# Mutational analysis of a minibinder against a bacterial VCBS repeat-containing protein

Target, a bacterial VCBS repeat-containing protein: MQRFAAALSLCLFSTLLTANQQTSAPQVSAQHTHQSPAAKTGGFDQTLFYQSINFHVTSANVGSLNQLRIEPKGLKGDNKPIEKEIDGTVTGAEVADLNADGSPEVYVYATSAGSGSYGSLVAYAANKGKSLSEIHLPSLQDDAKAAKGYRGHDEFKIVENSLVRRFPVYRDKDTNAQPTGGTRQIKYKLKAGEAGWVLKPTRTDNF

Starting minibinder: MRVRLSPEQDRRIREIIREYARERGLDPEREVRLYYSALARALEESESEEELREELLLVFAFFSASEWNRLWAIVEEAVRS

Co-folded model of the target and the binder:
């Protein structure tokens, strides 16, 4: 129940990134860091940059259902915004080139309302810098072993060329506030699939 | 590969983990136990500096860039002894 505190801790990290603005141009890449001012009260509004392409990601973050808007600029073909209803609120967004093909992807993280704080992903790849197509993240239920003890509280982050998902593991008798099964982490690689882009799990760790 | 941390390197890494935990409202000593167990395994089992770095990037995936850079610099010292 109090896993909200973890989200608040992430907000404090965003504050640390703000302090970095006083140092050298953060690395301007600060807009590329996983800085998630998701801790901002109210709406989410960030622009993420990859070379000559950028993604303006916005959501009002009001209530339990929200509209997500992803507006690309600098694509060679179609820069039409993506608009999508999401369950919960946007807590972060990152841009990366996970498959090293020279074209970016944008990864938007959402957390459902309620005590479970279930994480979800809305992600798009810029095909050869021309247009966006959706990236599929398979359901954890496709792997019963990976899903065992999962009751939300996911966090996502890009680490080098992989997407990483981490969540606490619950044992059968655990209360919602006190998971006791440790931590599970899943590493994903971006792959071309039969029907488009897919994030395929390549490794699962339990800590 | 048998990377050994000096006592001073060990202390510096544990303190980085405690700072990580404090900034996030987590129990510092619990986080040290969890992370240090995984760190110790990676130091023992990795066969090269590259493999060690890849393993530790996953272990410390949710550290900030600053936290990661500080931690890796210490491990790098130990690798190059």
């Amino acid at each position: 129940m109090q896993r909200f505190a973890a989200a608040l801790s992430l907000c404090l990290f965003s504050t640390l990134l703000t302090a970095n603005q006083q140092t050298s141009a953060p690395q301007v890449s600060a807009q590329h860091t996983h800085q998630s001012p998701a801790a901002k009260t109210g709406g989410f509004d960030q622009t993420l940059f990859y070379q000559s392409i950028n993604f303006h990601v916005t959501s009002a973050n009001v209530g339990s259902l929200n509209q997500l808007r992803i507006e690309p600029k600098g694509l060679k073909g179609d820069n039409k915004p993506i608009e999508k209803e999401i369950d919960g609120t946007v807590t972060g967004a990152e841009v990366a080139d996970l498959n090293a093909d020279g074209s970016p992807e944008v990864y938007v993280y959402a957390t459902s309302a309620g005590s479970g704080s279930y994480g979800s992903l809305v992600a798009y790849a810029a095909n050869k810098g021309k247009s966006l197509s959706e990236i599929h993240l398979p359901s954890l239920q496709d792997d019963a072993k990976a899903a065992k003890g999962y009751r939300g509280h996911d966090e996502f982050k890009i680490v080098e060329n992989s997407l990483v998902r981490r969540f606490p593991v619950y044992r059968d008798k655990d209360t919602n506030a006190q998971p006791t099964g440790g931590t599970r982490q899943i590493k994903y690689k971006l792959k071309a699939g039969e029907a488009g882009w897919v994030l395929k799990p390549t490794r699962t760790d339990n800590f | 590969m048998r990377v050994r941390l000096s006592p001073e390197q060990d202390r510096r890494i544990r303190e980085i983990i405690r700072e990580y935990a404090r900034e996030r409202g987590l129990d510092p000593e619990r986080e040290v136990r969890l992370y240090y167990s995984a760190l110790a395994r990676a130091l023992e089992e990795s066969e090269s500096e590259e493999e060690l770095r890849e393993e530790l990037l996953l272990v410390f995936a949710f550290f900030s860039a600053s936290e990661w850079n500080r931690l890796w610099a210490i491990v790098e010292e130990a690798v190059r002894s």

All structures and outcomes below are computational predictions, not experimental measurements.

## Round 1: E55Q and E67M

With E55Q and E67M, the binder ranks about level with the starting design, which remains the reference. In binder helix 3, E55 forms a salt bridge with target R203, and Q55 replaces it with a hydrogen bond. Position 67, in helix 4, makes no lasting contact either way. A neutral polar partner may suffice for R203, although the shifted pose also adds a possibly compensating salt bridge between binder R24 and target E155.

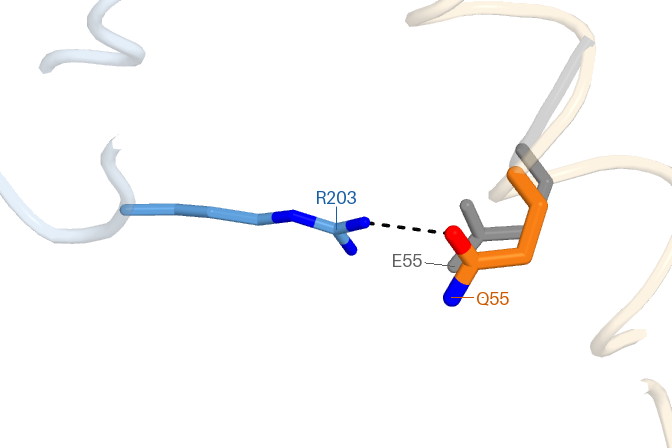
E55Q beside target R203, with the old side chain in gray, the new one in orange and the target in blue. These views use one predicted model apiece and draw its polar contacts as dashes; the text goes by what most predictions agree on, which may be fewer bonds.

## Round 2: E23K and A61S

E23K and A61S are predicted to destabilize the complex severely. In the reference, binder loop residue A61 hydrogen-bonds through its backbone to target K157, while E23 in helix 1 has no stable partner. The variant cannot be placed reliably on the target, so its contacts offer no explanation.

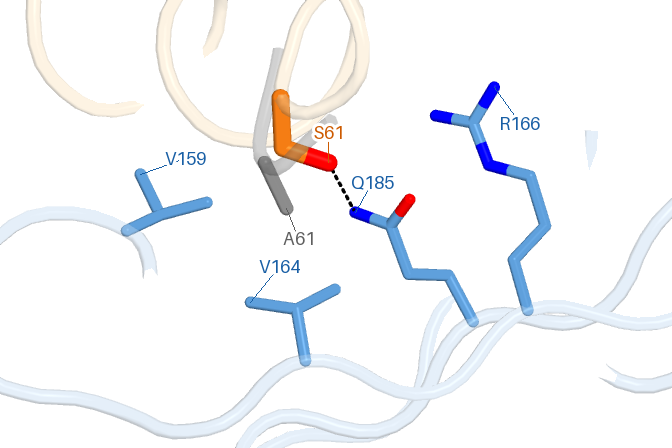
A61S with target V159, V164, R166 and Q185.

## Round 3: G25I and E55I

The variant carrying G25I and E55I ranks worse. Binder I55 only grazes target R203, and loop position 25 stays out of contact as the pose shifts. Because glutamine is tolerated at 55, losing a polar partner for the arginine is a plausible cause, though replacing a flexible loop glycine could also matter.

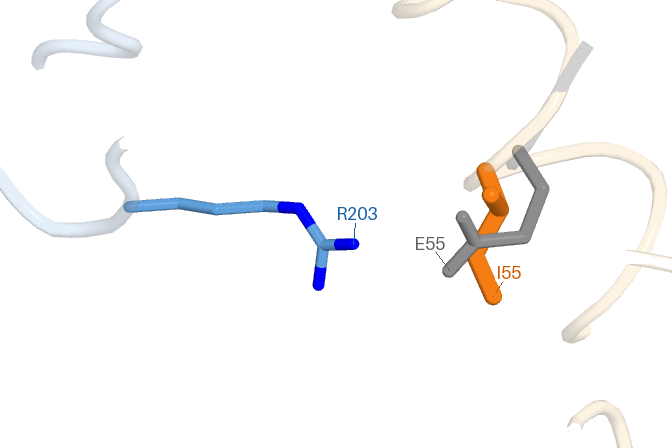
E55I next to target R203.

## Round 4: L34M and F62L

Under L34M and F62L, predicted affinity increases, and this variant becomes the reference. In binder helix 2, M34 rests against target T183, whereas L34 has no consistent contact. In the binder loop, F62 lies across target E155, F156, K157, V164 and R166, of which the smaller L62 retains E155 and R166. The binder resettles, and its L58 backbone gains a hydrogen bond to target R166. The flexible methionine and smaller loop residue may permit a better fit, but their contributions cannot be separated.

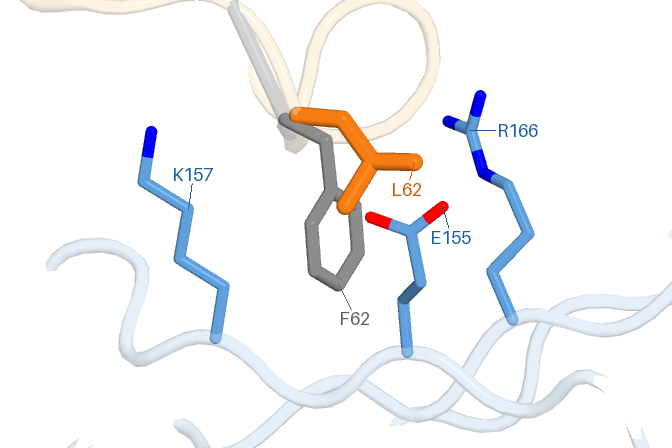
F62L with target E155, K157 and R166, the old binder overlaid on the new pose.

## Round 5: E54Q and L57M

E54Q and L57M, both in helix 3, leave the ranking essentially unchanged and are not retained. Despite a shift in pose, binder M57 covers target V159 and E160 as leucine does, and position 54 remains unengaged. Either sizeable hydrophobic side chain seems to suit this patch.

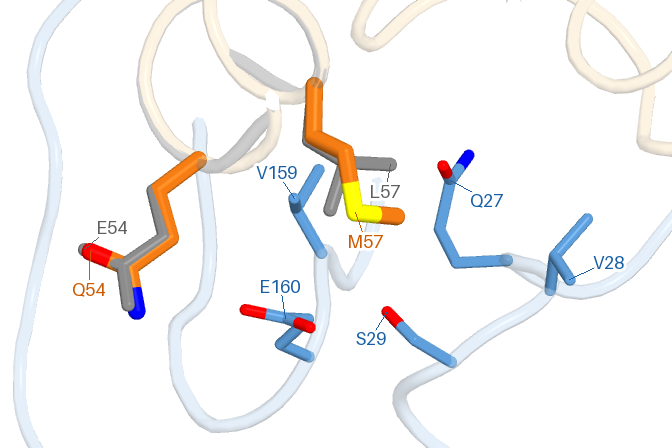
L57M and E54Q with target Q27, V28, S29, V159 and E160, the old binder overlaid on the new pose.

## Round 6: R30E and F63L

Introducing R30E and F63L decreases predicted affinity. Binder loop residue 63 keeps its backbone hydrogen bond to target K157, and position 30 in helix 2 has no persistent contact before or after. The contacts therefore leave the decline unexplained.

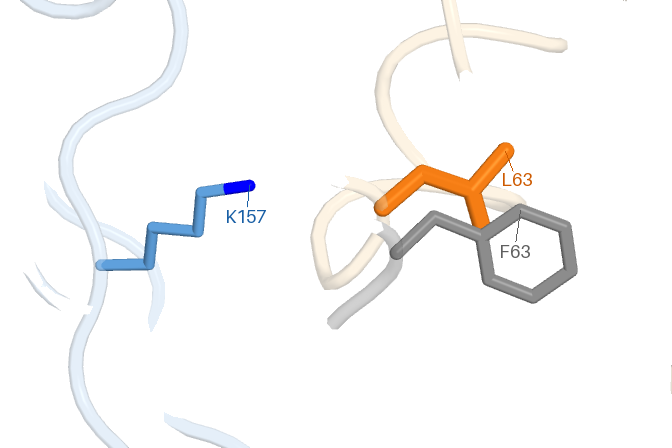
F63L near target K157.

## Round 7: L58M and L62E

Together, L58M and L62E rank far worse, and no dependable binding geometry emerges. In the reference, L58 in binder helix 3 lies against target K187 and R203, with backbone hydrogen bonds to R166 and Q185. Binder L62 touches target E155 and R166. A glutamate there might be repelled by E155, although disturbing the well-connected L58 could be just as costly.

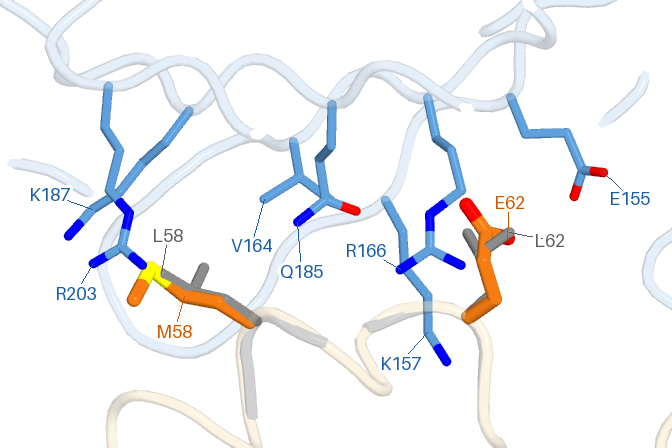
L58M and L62E overlaid on the earlier pose, with target residues including E155, R166, Q185, K187 and R203.

## Round 8: L57A and F63L

Pairing L57A with F63L is predicted to destabilize the complex. The pose moves, and the short binder A57 scarcely reaches target V159 and E160, while residue 63 keeps its backbone bond to target K157. Reduced packing may contribute, but F63L also appears in round 6 and could account for both declines.

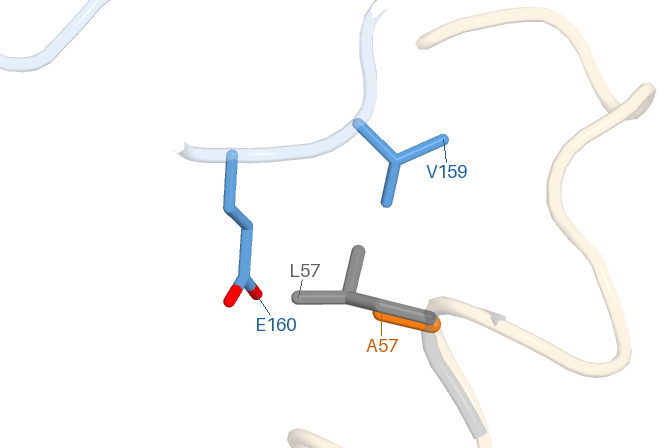
L57A with target V159 and E160, the old binder overlaid on the new pose.

## Round 9: R30H and Y35L

After R30H and Y35L, predicted affinity is about the same, so the reference stands. In binder helix 2, Y35 hydrogen-bonds to target R166, which the nonpolar L35 merely brushes in an altered pose. Position 30 still has no regular partner. The tyrosine's hydrogen bond thus appears dispensable in this setting.

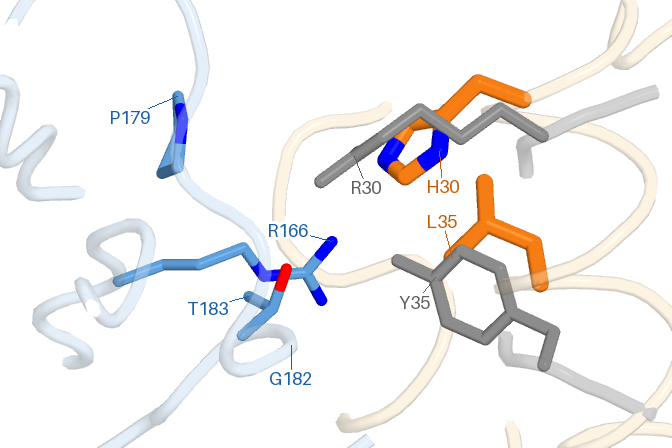
Y35L and R30H with target R166, P179, G182 and T183.

## Round 10: E50D and R53K

The helix 3 mutations E50D and R53K rank worse, although both preserve charge. Binder R53 forms a salt bridge with target E160 that K53 does not sustain. The pose changes and binder L57 loses its packing against target V159, while position 50 stays unengaged. Arginine's longer reach and broader charged group may hold this part of the helix in place.

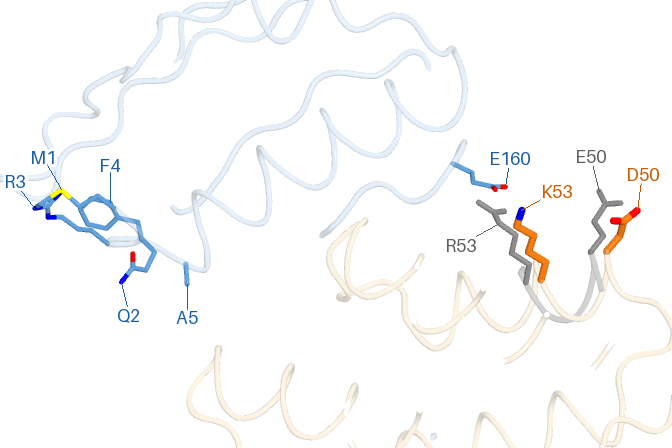
R53K and E50D with target E160 and M1 through A5.

## Round 11: M34W and W68F

With M34W and W68F, predicted affinity decreases sharply, and the binder's placement becomes uncertain. Tryptophan may be too bulky where binder M34 meets target T183. Alternatively, W68 in helix 4, which has no lasting target contact, may support the binder's own fold.

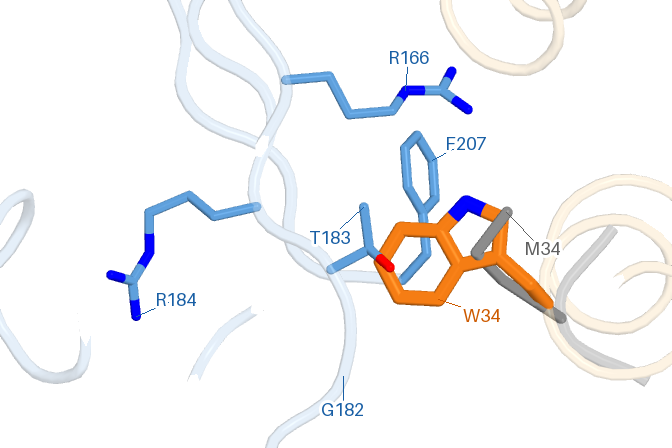
M34W overlaid on the earlier pose, with target R166, G182, T183, R184 and F207.

## Round 12: F63Q and W72Y

F63Q and W72Y are predicted to destabilize the complex greatly. The pose shifts, yet binder Q63 preserves the backbone bond to target K157, and position 72 in helix 4 remains out of contact. These contacts do not explain the loss. Every variant replacing F63 ranks worse, hinting that its ring helps shape the loop, but each carries a second mutation.

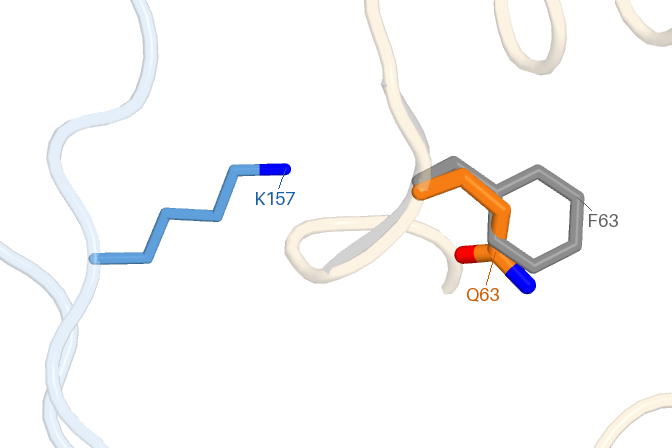
F63Q with target K157, the old binder overlaid on the new pose.

## Round 13: R53D and L62I

The combination of R53D and L62I ranks far worse and yields no trustworthy pose. R53D substitutes a negative charge for the binder's salt-bridge partner of target E160, which probably causes repulsion. Isoleucine, branched nearer the backbone, may also fit target E155 and R166 less well than binder L62 does.

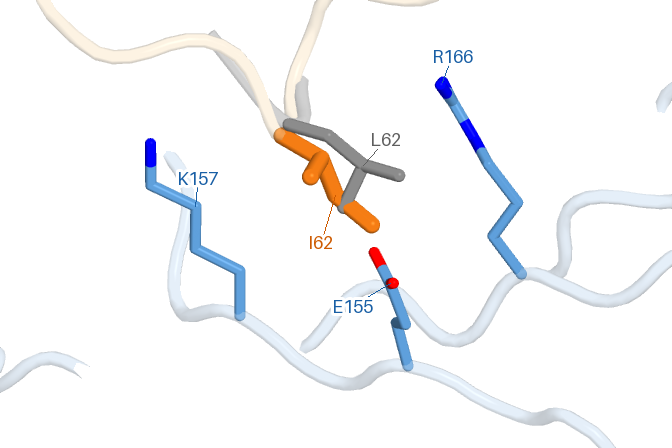
L62I with target E155, K157 and R166.

## Round 14: L26K and S37G

L26K and S37G are predicted to stabilize the complex, and both enter the reference. Binder loop residue L26 has no stable contact, whereas K26 forms a salt bridge with target E155 in an adjusted pose. Position 37, in helix 2, engages the target in neither form. The new charge pair is the likelier explanation, though an indirect effect of glycine cannot be excluded.

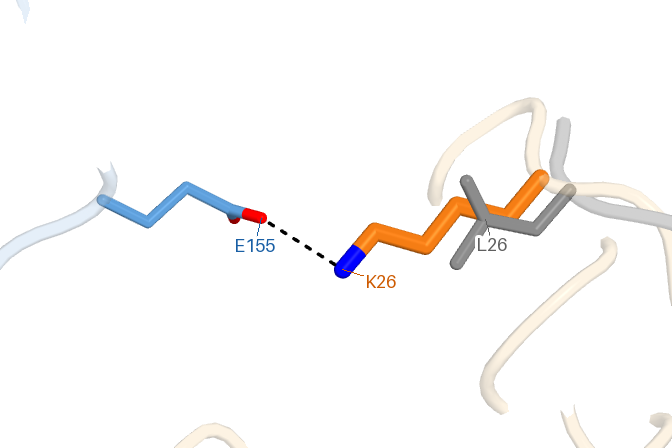
L26K beside target E155.

## Round 15: L58P and S64F

Following L58P and S64F, predicted affinity decreases steeply. Binder P58 keeps the backbone bond to target Q185 but loses the one to R166, and it leans on target D205 instead of K187 and R203. In the binder loop, F64 loses serine's faint contact with target K157. As the pose shifts, the salt bridges of binder R53 and E55 disappear, and binder L57 leaves target E160. Proline, which lacks an amide hydrogen and constrains the backbone, plausibly distorts helix 3.

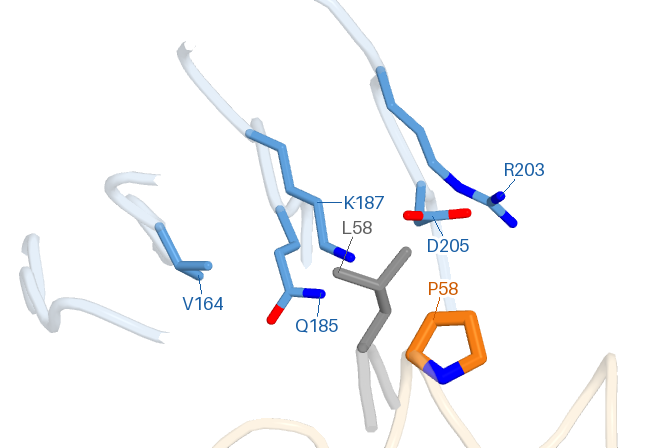
L58P with target V164, Q185, K187, R203 and D205.

## Round 16: Y35H and E76R

The design bearing Y35H and E76R ranks better and becomes the reference. Binder H35 hydrogen-bonds to target R166 as tyrosine does, and position 76 in helix 4 has no regular contact either way. In the new pose, binder V59 no longer rests on target F207, and binder F63 loses its backbone bond to target K157. The gain is not evident from the contacts and cannot be assigned to either mutation.

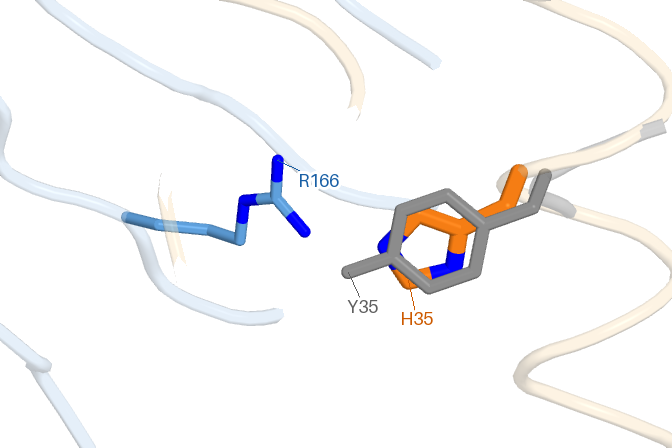
Y35H next to target R166.

## The resulting design and the target's preferences

The round 16 design is the best overall, ranking far better than the start with a confidently predicted interface. It carries L26K, L34M, Y35H, S37G, F62L and E76R.

Final minibinder: MRVRLSPEQDRRIREIIREYARERGKDPEREVRMHYGALARALEESESEEELREELLLVFALFSASEWNRLWAIVREAVRS

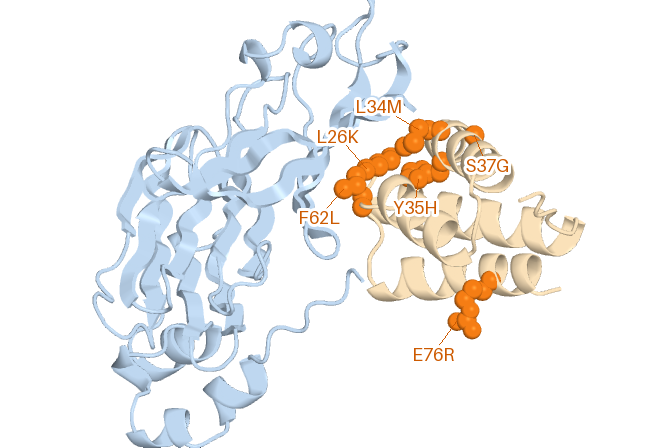
The final complex, with the target in pale blue, the binder in pale orange and side chains differing from the start as orange spheres.

The predictions favor a binder that lays hydrophobic side chains across the target's strands and matches the surrounding charges. Binder helix 3 carries much of the interface. L58 contacts target K187 and R203, its backbone bonds to Q185 and R166, and the backbone of binder V59 also engages R166. Leucine or methionine at binder position 57 covers target V159 and E160. Among polar residues, the favored pairings are arginine at 53 with target E160, glutamate or glutamine at 55 with target R203, and lysine at loop position 26 with target E155.

In binder helix 2, methionine at 34 suits target T183 and F207, with the small A38 also against F207. Position 35 is more permissive, though the best design presents histidine to target R166. In the loop after helix 3, the models favor alanine at 61 against target V164, leucine at 62 against target E155 and R166, and retention of binder F63.

Because mutations come in pairs, individual preferences remain inferences. With that caveat, the predictions argue against proline at binder position 58, lysine or aspartate at 53, isoleucine at 55, serine at 61, glutamate or isoleucine at 62, and tryptophan at 34.